An antibody binding this site faces a mixed chemical surface. Leucines and prolines offer nonpolar patches, but beside them lie backbone groups that need hydrogen-bond partners and charged side chains that are costly to take out of water. The target is a Rhizobiaceae protein containing the 3' DNA-binding domain of primosomal protein N', and the binder is an antibody Fv with a heavy chain (HC) and a light chain (LC).

Target sequence: MTEATALLVAAVKFKWQKDDKTYDYFIPNGLAPLVEVGRKVVVETARGETTVEVVSIKSESEKAQKTILRIVEPEVADEGEKA

Starting Fv sequences: VH: QVQLQESGPGLVAPSQSLSITCTVSGFSLTYYNVNWVRQPPGKGLEWLGMISVFGSTSYNSALKSRLSISKDNSKSQVFLKMNSLHTDDTARYYCARQYYTYLDYWGQGTTVTVSS VL: DIVLTQSPASLSASVGETVTITCRASGNVLRVLAWYQQKQGKSPQLLVYYTDKLADGVPSRFSGSGSGTQYSLKINSLQPDDFGSYYCQHDIRLSTFGGGTKLEIK

Backbone model:
Amino acid sequence: MTEATALLVAAVKFKWQKDDKTYDYFIPNGLAPLVEVGRKVVVETARGETTVEVVSIKSESEKAQKTILRIVEPEVADEGEKA
Amino acid sequence: QVQLQESGPGLVAPSQSLSITCTVSGFSLTYYNVNWVRQPPGKGLEWLGMISVFGSTSYNSALKSRLSISKDNSKSQVFLKMNSLHTDDTARYYCARQYYTYLDYWGQGTTVTVSS
Amino acid sequence: DIVLTQSPASLSASVGETVTITCRASGNVLRVLAWYQQKQGKSPQLLVYYTDKLADGVPSRFSGSGSGTQYSLKINSLQPDDFGSYYCQHDIRLSTFGGGTKLEIK
């Protein structure tokens, strides 16, 4: 078996959380370059898609079961990202 | 509107190198990864590799020793190079924009024939 | 590397029929699985993403499902425009396509 590329893991917090608990989500290969601490990302939960914040990035996790779906793009009203 | 267009050599001799340019418009290479995919005549799609917004790359493990992907953000171009060509490398070569985990826009592809 | 095995490799069906194409992964792809449609002589087009979400403009007679290592694309009430090849793809480790399924008119 060729050496596999391990997925990175985002530890995230939900908006409604009152404690310091984090939740682990795998980062698909295509998203890895776009994910950094402080980035808002979307995950799928039992209640639907939910925006969460990345608080750390880890090289492994025993508890991750799902992936992040996408990053949240910045508000585009200022249009600065295209230039 | 988003467009990708591949430009390649058409015919290449075995043992030589292949160079293909993907020219993109309607989006910035600083916001989207680009993938390369090929399709031999009458066969399925084979992922070759990708280059990220930051210039990091990943490659198909069976082809990694022969592949190189690079880009020039200011020219809106992505480059594919493949060394040590064999006739089995005959295929249509596509570049495609990766939005998150999907290839949402594809070029029309360019056919490369490896023959003496 | 996670290998995707599609079945069947080809099938024939009539307009109005319902068909199901499967994609089996050699490891868990965590529902990060897409389906592409490629019509004869054309580039592939994104059809379904994240297992069961339809790309813009894709008719609701297409549906995806699955989890873990087992995924399916279902096409209800086949139309003439649906014939062509279908590919699954994951992006969990290195990105990989399935071998394809050619859907032909009976």

Numbering is sequential along each chain and follows no antibody scheme. Residues marked HC or LC are the binder's, and unmarked ones are the target's. All structures and binding outcomes here are computer predictions, with nothing measured. Each step mutates the running best, initially the starting Fv, and is compared with it.

## Step 1: HC V53F and LC Y50M

Together, HC V53F and LC Y50M are predicted to diminish binding. HC V53 in CDR-H2 rests against L34, while LC Y50 in CDR-L2 hydrogen-bonds to E44 and contacts L69. Phenylalanine needs more room than valine and methionine lacks tyrosine's hydroxyl, so either could be responsible. The variant has no reliable pose and is dropped.

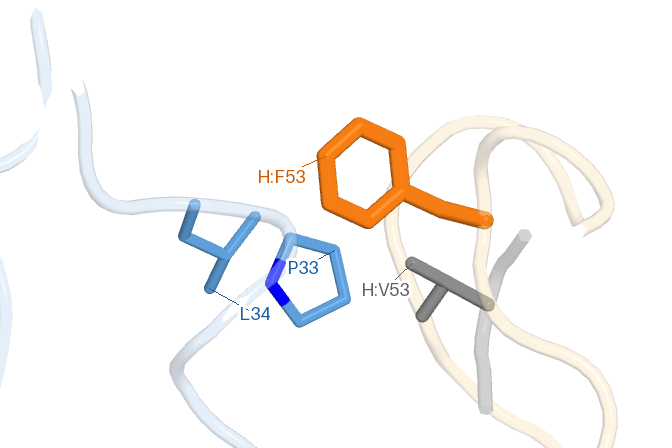
HC V53F near P33 and L34, with the old side chain in gray, the new one in orange and target residues in blue. Throughout, dashed lines are the polar contacts of just the one model drawn; the text counts only contacts that most of the models share.

## Step 2: LC D91N

With LC D91N, predicted affinity decreases. The CDR-L3 aspartate lies against N29, pairs with it backbone to backbone and hydrogen-bonds to the G30 backbone. Asparagine is similar in size but trades an accepting oxygen and a negative charge for a donor group, which probably suits this network less well. Its placement is uncertain, and aspartate stays.

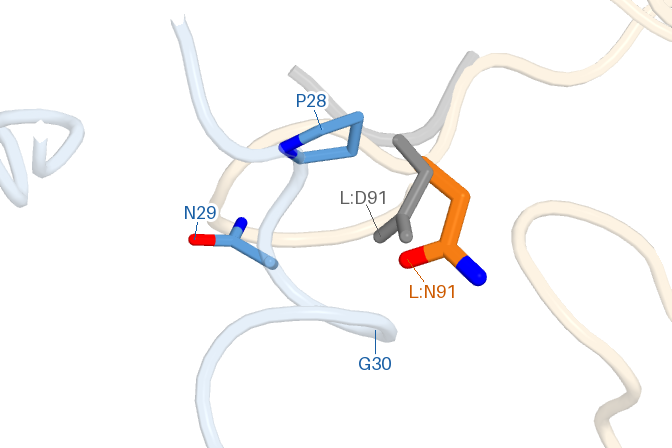
LC D91N laid onto the earlier design's pose, near P28, N29 and G30.

## Step 3: HC Y31L, HC Y32W and LC S95G

The combination of HC Y31L, HC Y32W and LC S95G is predicted to diminish binding. In CDR-H1, HC Y32 only grazes E73, and neither HC Y31 nor LC S95 in CDR-L3 has a persistent contact. These contacts do not explain the loss, and the variant cannot be placed with confidence. None of the mutations is kept.

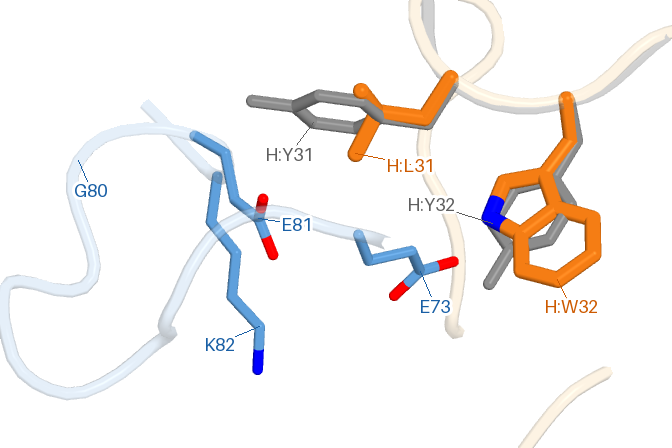
HC Y31L and HC Y32W laid onto the earlier design's pose, near E73, G80, E81 and K82.

## Step 4: HC S58Q and LC R93Y

Predicted affinity increases with HC S58Q and LC R93Y. In CDR-H2, the serine has no stable contact, whereas the longer glutamine reaches N29 and hydrogen-bonds to it. In CDR-L3, tyrosine gives up the arginine's backbone hydrogen bond to N29 and only brushes L7 and N29. Elsewhere, HC D104 and LC D56 gain contacts with A83. The glutamine's bond is a plausible contributor, but the two effects cannot be separated. Both mutations enter the running best.

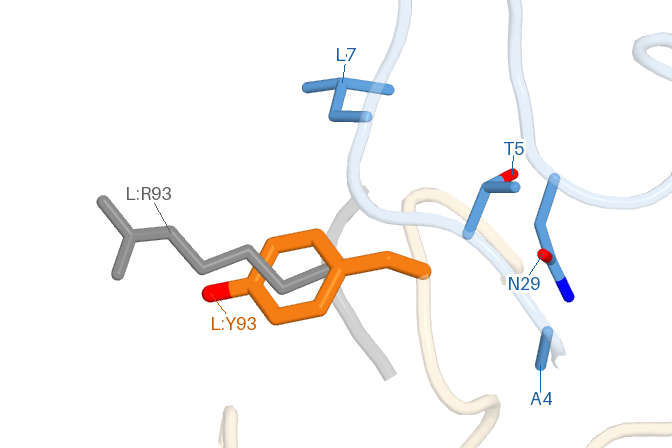
LC R93Y near A4, T5, L7 and N29.

## Step 5: HC G26D

HC G26D is predicted to diminish binding. This CDR-H1 glycine lies at the interface edge, just touching E79 and G80. No dependable pose emerges, but a carboxylate placed near the acidic target tail could be repelled. Glycine is retained.

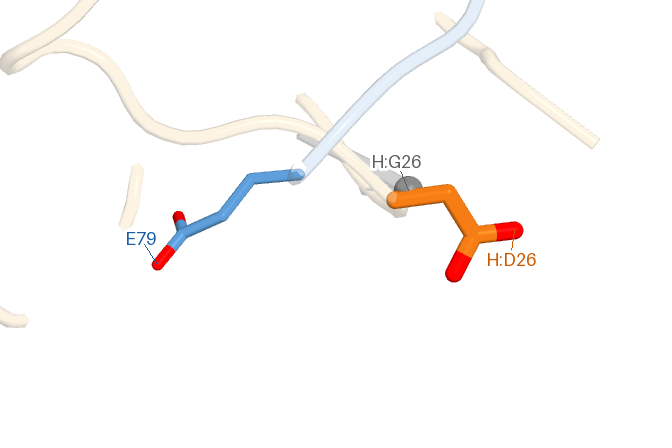
HC G26D laid onto the earlier design's pose, near E79.

## Step 6: HC N33Q and LC D91N

Pairing HC N33Q with LC D91N decreases predicted affinity and leaves the pose unresolved. HC N33 in CDR-H1 and LC D91 both hydrogen-bond to the G30 backbone, and the aspartate now makes a further bond to N29. Glutamine's extra methylene could misplace its amide, but LC D91N is unfavorable alone and may account for the result. Neither is adopted.

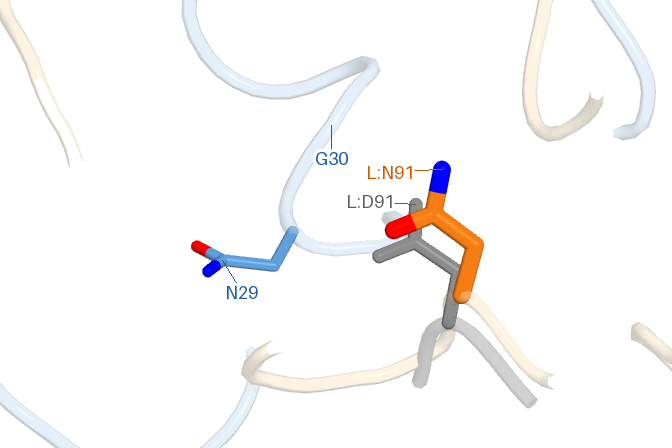
LC D91N near N29 and G30.

## Step 7: HC N33H

HC N33H is predicted to boost binding. Histidine preserves the hydrogen bond to the G30 backbone and adds packing against G30 and P33. Its ring probably suits this spot by offering a polar nitrogen and a flat face together. HC Y100 also gains a bond to E73 and LC I92 a contact with P28, while HC R97 and HC D104 lose bonds to the tail's backbone. Histidine is carried forward.

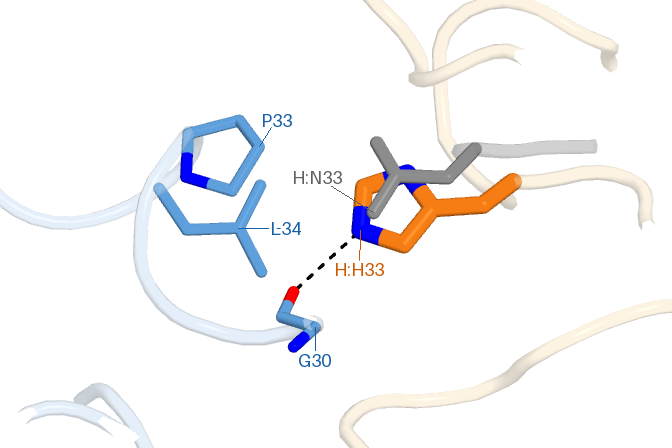
HC N33H near G30, P33 and L34.

## Step 8: LC L30I and LC D91N

Predicted affinity decreases sharply with LC L30I and LC D91N, and no trustworthy pose remains. LC L30 in CDR-L1 sits against F26 and T67, where isoleucine's branch nearer the backbone might fit poorly. Its share is unknown, since LC D91N again alters the partner of N29 and G30. The running best is unchanged.

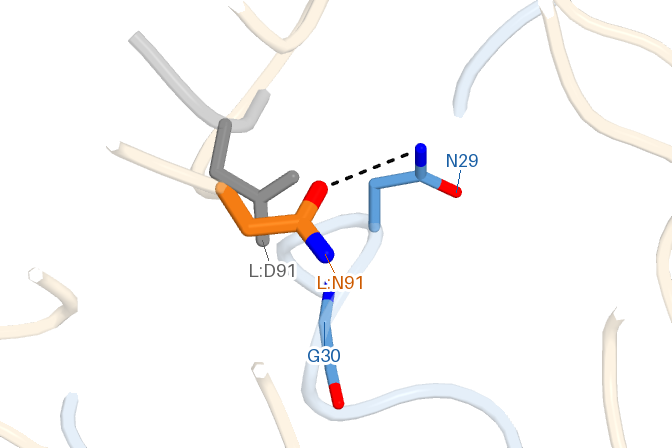
LC D91N near N29 and G30.

## Step 9: LC Y93D

LC Y93D is predicted to diminish binding greatly. The tyrosine now packs against L7, and a short, charged aspartate is a poor replacement beside a leucine. Repulsion from nearby E3 may add to the cost, although the variant's pose is too uncertain to tell. Tyrosine stays.

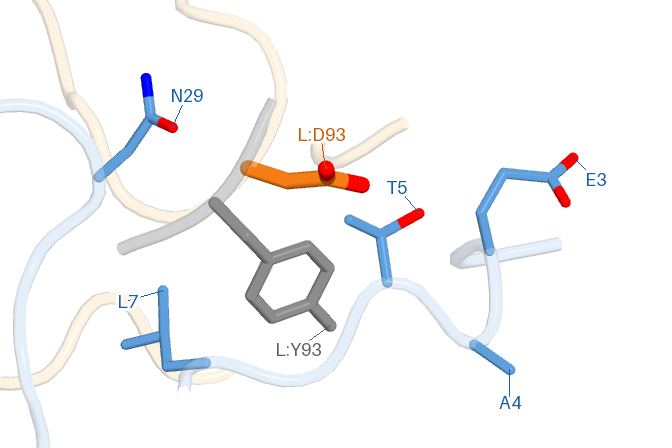
LC Y93D near E3, A4, T5, L7 and N29.

## Step 10: LC I92R

LC I92R decreases predicted affinity. The CDR-L3 isoleucine contacts L7 and P28 and pairs its backbone with that of N29. Arginine keeps the backbone bond and the L7 contact but loses P28, suggesting that a long, charged side chain fills this nonpolar patch less well. It is discarded.

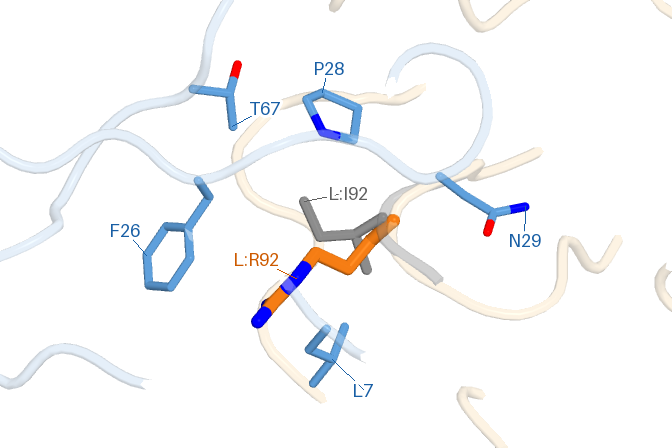
LC I92R near L7, F26, P28, N29 and T67.

## Step 11: HC Y100I and LC Y93W

A large decrease in predicted affinity follows HC Y100I with LC Y93W. HC Y100 in CDR-H3 contacts L31, L34, R70 and I71, and hydrogen-bonds to E73 and the I71 backbone. Isoleucine has no polar side-chain group, while tryptophan may be too bulky beside L7. With no credible pose, the loss cannot be assigned to either, and both are dropped.

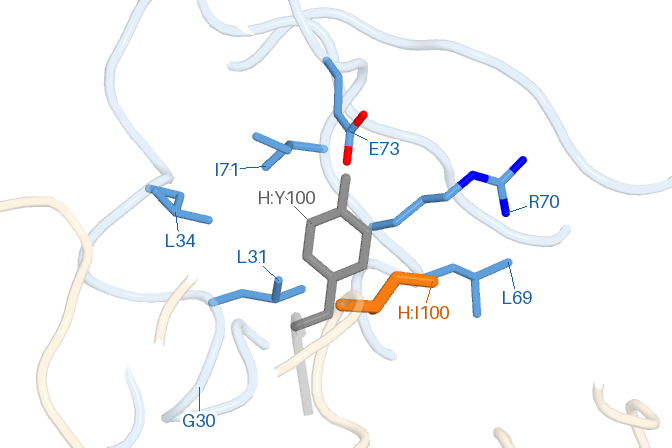
HC Y100I near G30, L31, L34, L69, R70, I71 and E73.

## Step 12: LC I92L

LC I92L is predicted to boost binding. Leucine has the same contacts as isoleucine with L7, P28 and the N29 backbone, so these do not explain the gain. Moving the branch one carbon outward may improve the fit while keeping the side chain nonpolar. Leucine joins the running best.

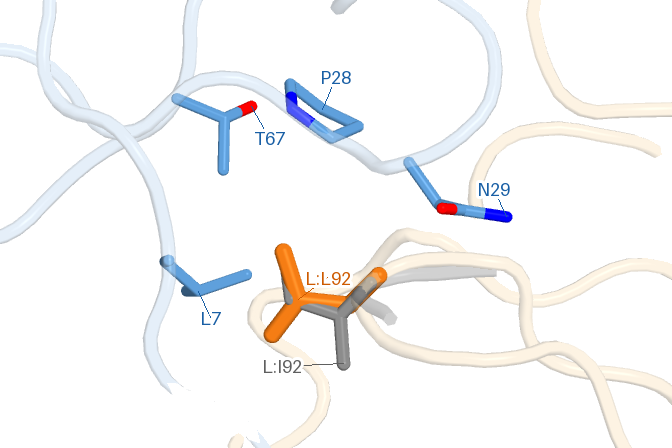
LC I92L near L7, P28, N29 and T67.

## Step 13: HC H33S

With HC H33S, predicted affinity decreases steeply. Serine keeps neither the bond to G30 nor the packing on G30 and P33, probably because it is too short. HC Y100 also loses its bond to E73 and LC D91 its packing on N29. New contacts from HC Q98 to G30 and HC T101 to L31 evidently do not compensate, and histidine remains.

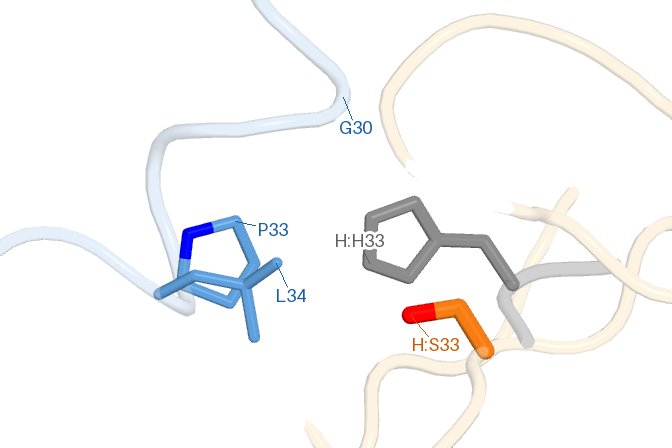
HC H33S near G30, P33 and L34.

## Step 14: HC Y99D

HC Y99D leaves predicted affinity essentially unchanged. The CDR-H3 tyrosine hydrogen-bonds to E73, whereas aspartate finds no lasting partner. The pose shifts and HC Y31 meets K82, so either the lost bond matters little or the rearrangement offsets it. The running best keeps tyrosine.

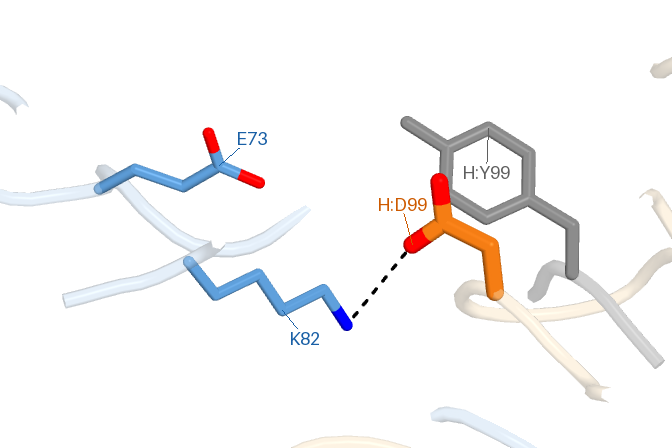
HC Y99D near E73 and K82.

## Step 15: HC Y31S, HC Y100N and LC S95T

Taken together, HC Y31S, HC Y100N and LC S95T are predicted to boost binding. HC 31 has no regular contact before or after, and LC 95 still only skims N29. Asparagine at HC 100 retains L31 and R70 but gives up L34, I71 and the bond to E73. Elsewhere, HC Y99 gains K82 and HC S52 loses P33. These contacts offer no clear explanation, though they show that the tyrosine at HC 100 is dispensable in this combination. All three mutations are carried forward.

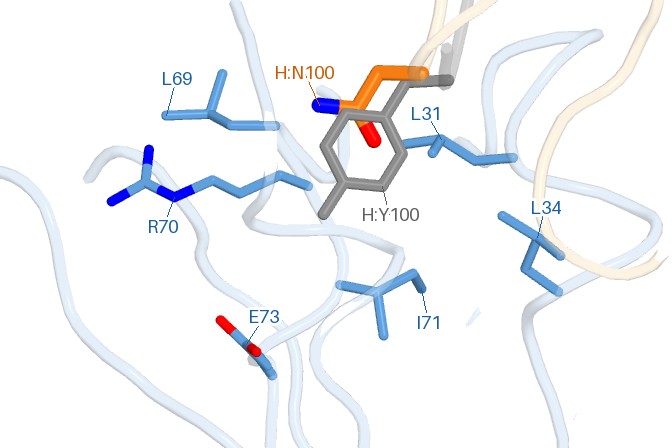
HC Y100N near L31, L34, L69, R70, I71 and E73.

## Step 16: HC G26L

HC G26L has no appreciable effect on predicted affinity. The glycine now has no consistent target contact, and leucine only brushes D78 and E79. Tolerance of leucine suggests that aspartate's earlier penalty reflects charge more than size, although the backgrounds differ. The mutation is not adopted.

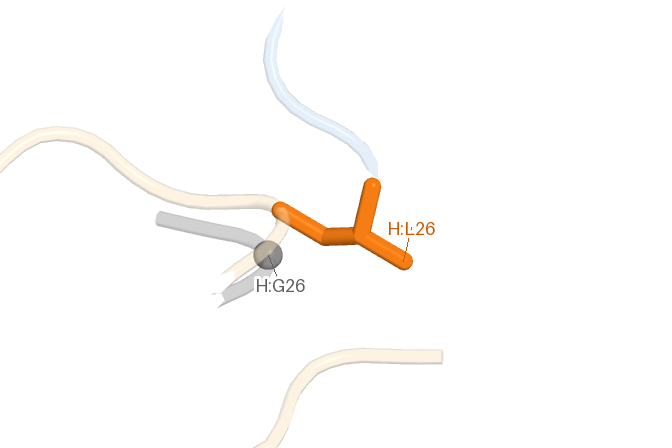
HC G26L, with no target residue close enough to be drawn.

## Step 17: HC T101Q and LC Y50N

HC T101Q with LC Y50N is predicted to diminish binding substantially. At HC 101 in CDR-H3, glutamine keeps threonine's contact with P28 and adds L31 and a hydrogen bond to the L69 backbone. However, asparagine at LC 50 scarcely reaches L69, which tyrosine covers. The pose shifts, HC Y99 leaves K82, and LC D91 loses a hydrogen bond and its packing with N29. These losses apparently outweigh the new contacts, but neither mutation can be singled out. Both are dropped.

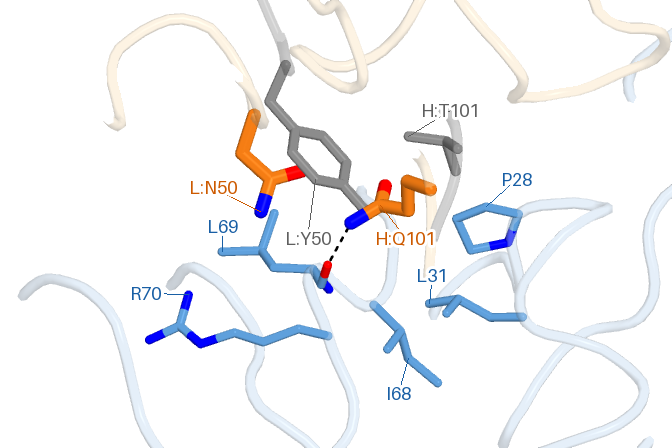
HC T101Q and LC Y50N near P28, L31, I68, L69 and R70.

## The resulting design

The best design is that of step 15, with a confidently modelled interface and far higher predicted affinity than the start. It carries HC Y31S, HC N33H, HC S58Q and HC Y100N, along with LC I92L, LC R93Y and LC S95T.

Final Fv sequences: VH: QVQLQESGPGLVAPSQSLSITCTVSGFSLTSYHVNWVRQPPGKGLEWLGMISVFGSTQYNSALKSRLSISKDNSKSQVFLKMNSLHTDDTARYYCARQYNTYLDYWGQGTTVTVSS VL: DIVLTQSPASLSASVGETVTITCRASGNVLRVLAWYQQKQGKSPQLLVYYTDKLADGVPSRFSGSGSGTQYSLKINSLQPDDFGSYYCQHDLYLTTFGGGTKLEIK

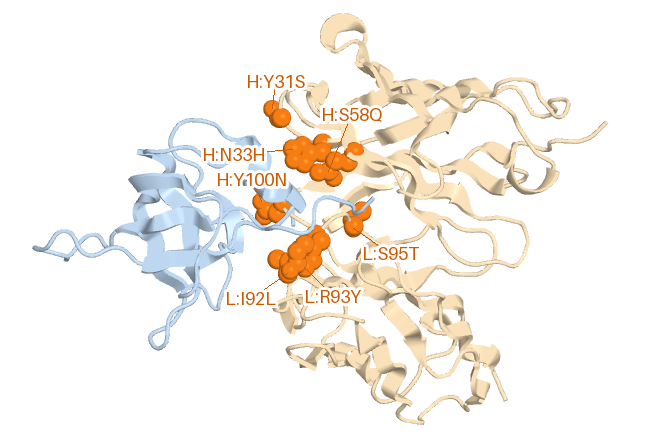
The whole final complex, with the target in pale blue, the binder in pale orange and side chains that differ from the start as orange spheres.

## What the target wants from a binder

The predictions favor a binder centered on the P28 to P33 segment. Aspartate at LC 91 bonds to N29 and G30, and histidine at HC 33 bonds to G30 while covering P33. Beside them, the predictions prefer leucine at LC 92 against L7 and P28, and tyrosine at LC 93 against T5 and L7. Glutamine at HC 58, which reaches N29, and asparagine at HC 100, against L31 and R70, also belong to the best design, though neither is tested alone.

Around this core, LC L30 covers F26 and T67, LC Y50 covers L69, HC F54 meets P33, HC T101 and LC V32 meet P28, and LC K53 forms a salt bridge with E49. Their individual contributions are not isolated. Tyrosines contact K82 and A83 in the tail, but contacts there vary between designs and seem a less dependable foundation.

The predictions argue against asparagine at LC 91, serine at HC 33, arginine at LC 92, and aspartate at LC 93 or HC 26. Overall, they favor precise hydrogen bonding to N29 and G30 surrounded by well-fitted nonpolar packing, and they disfavor adding contacts at the expense of that core.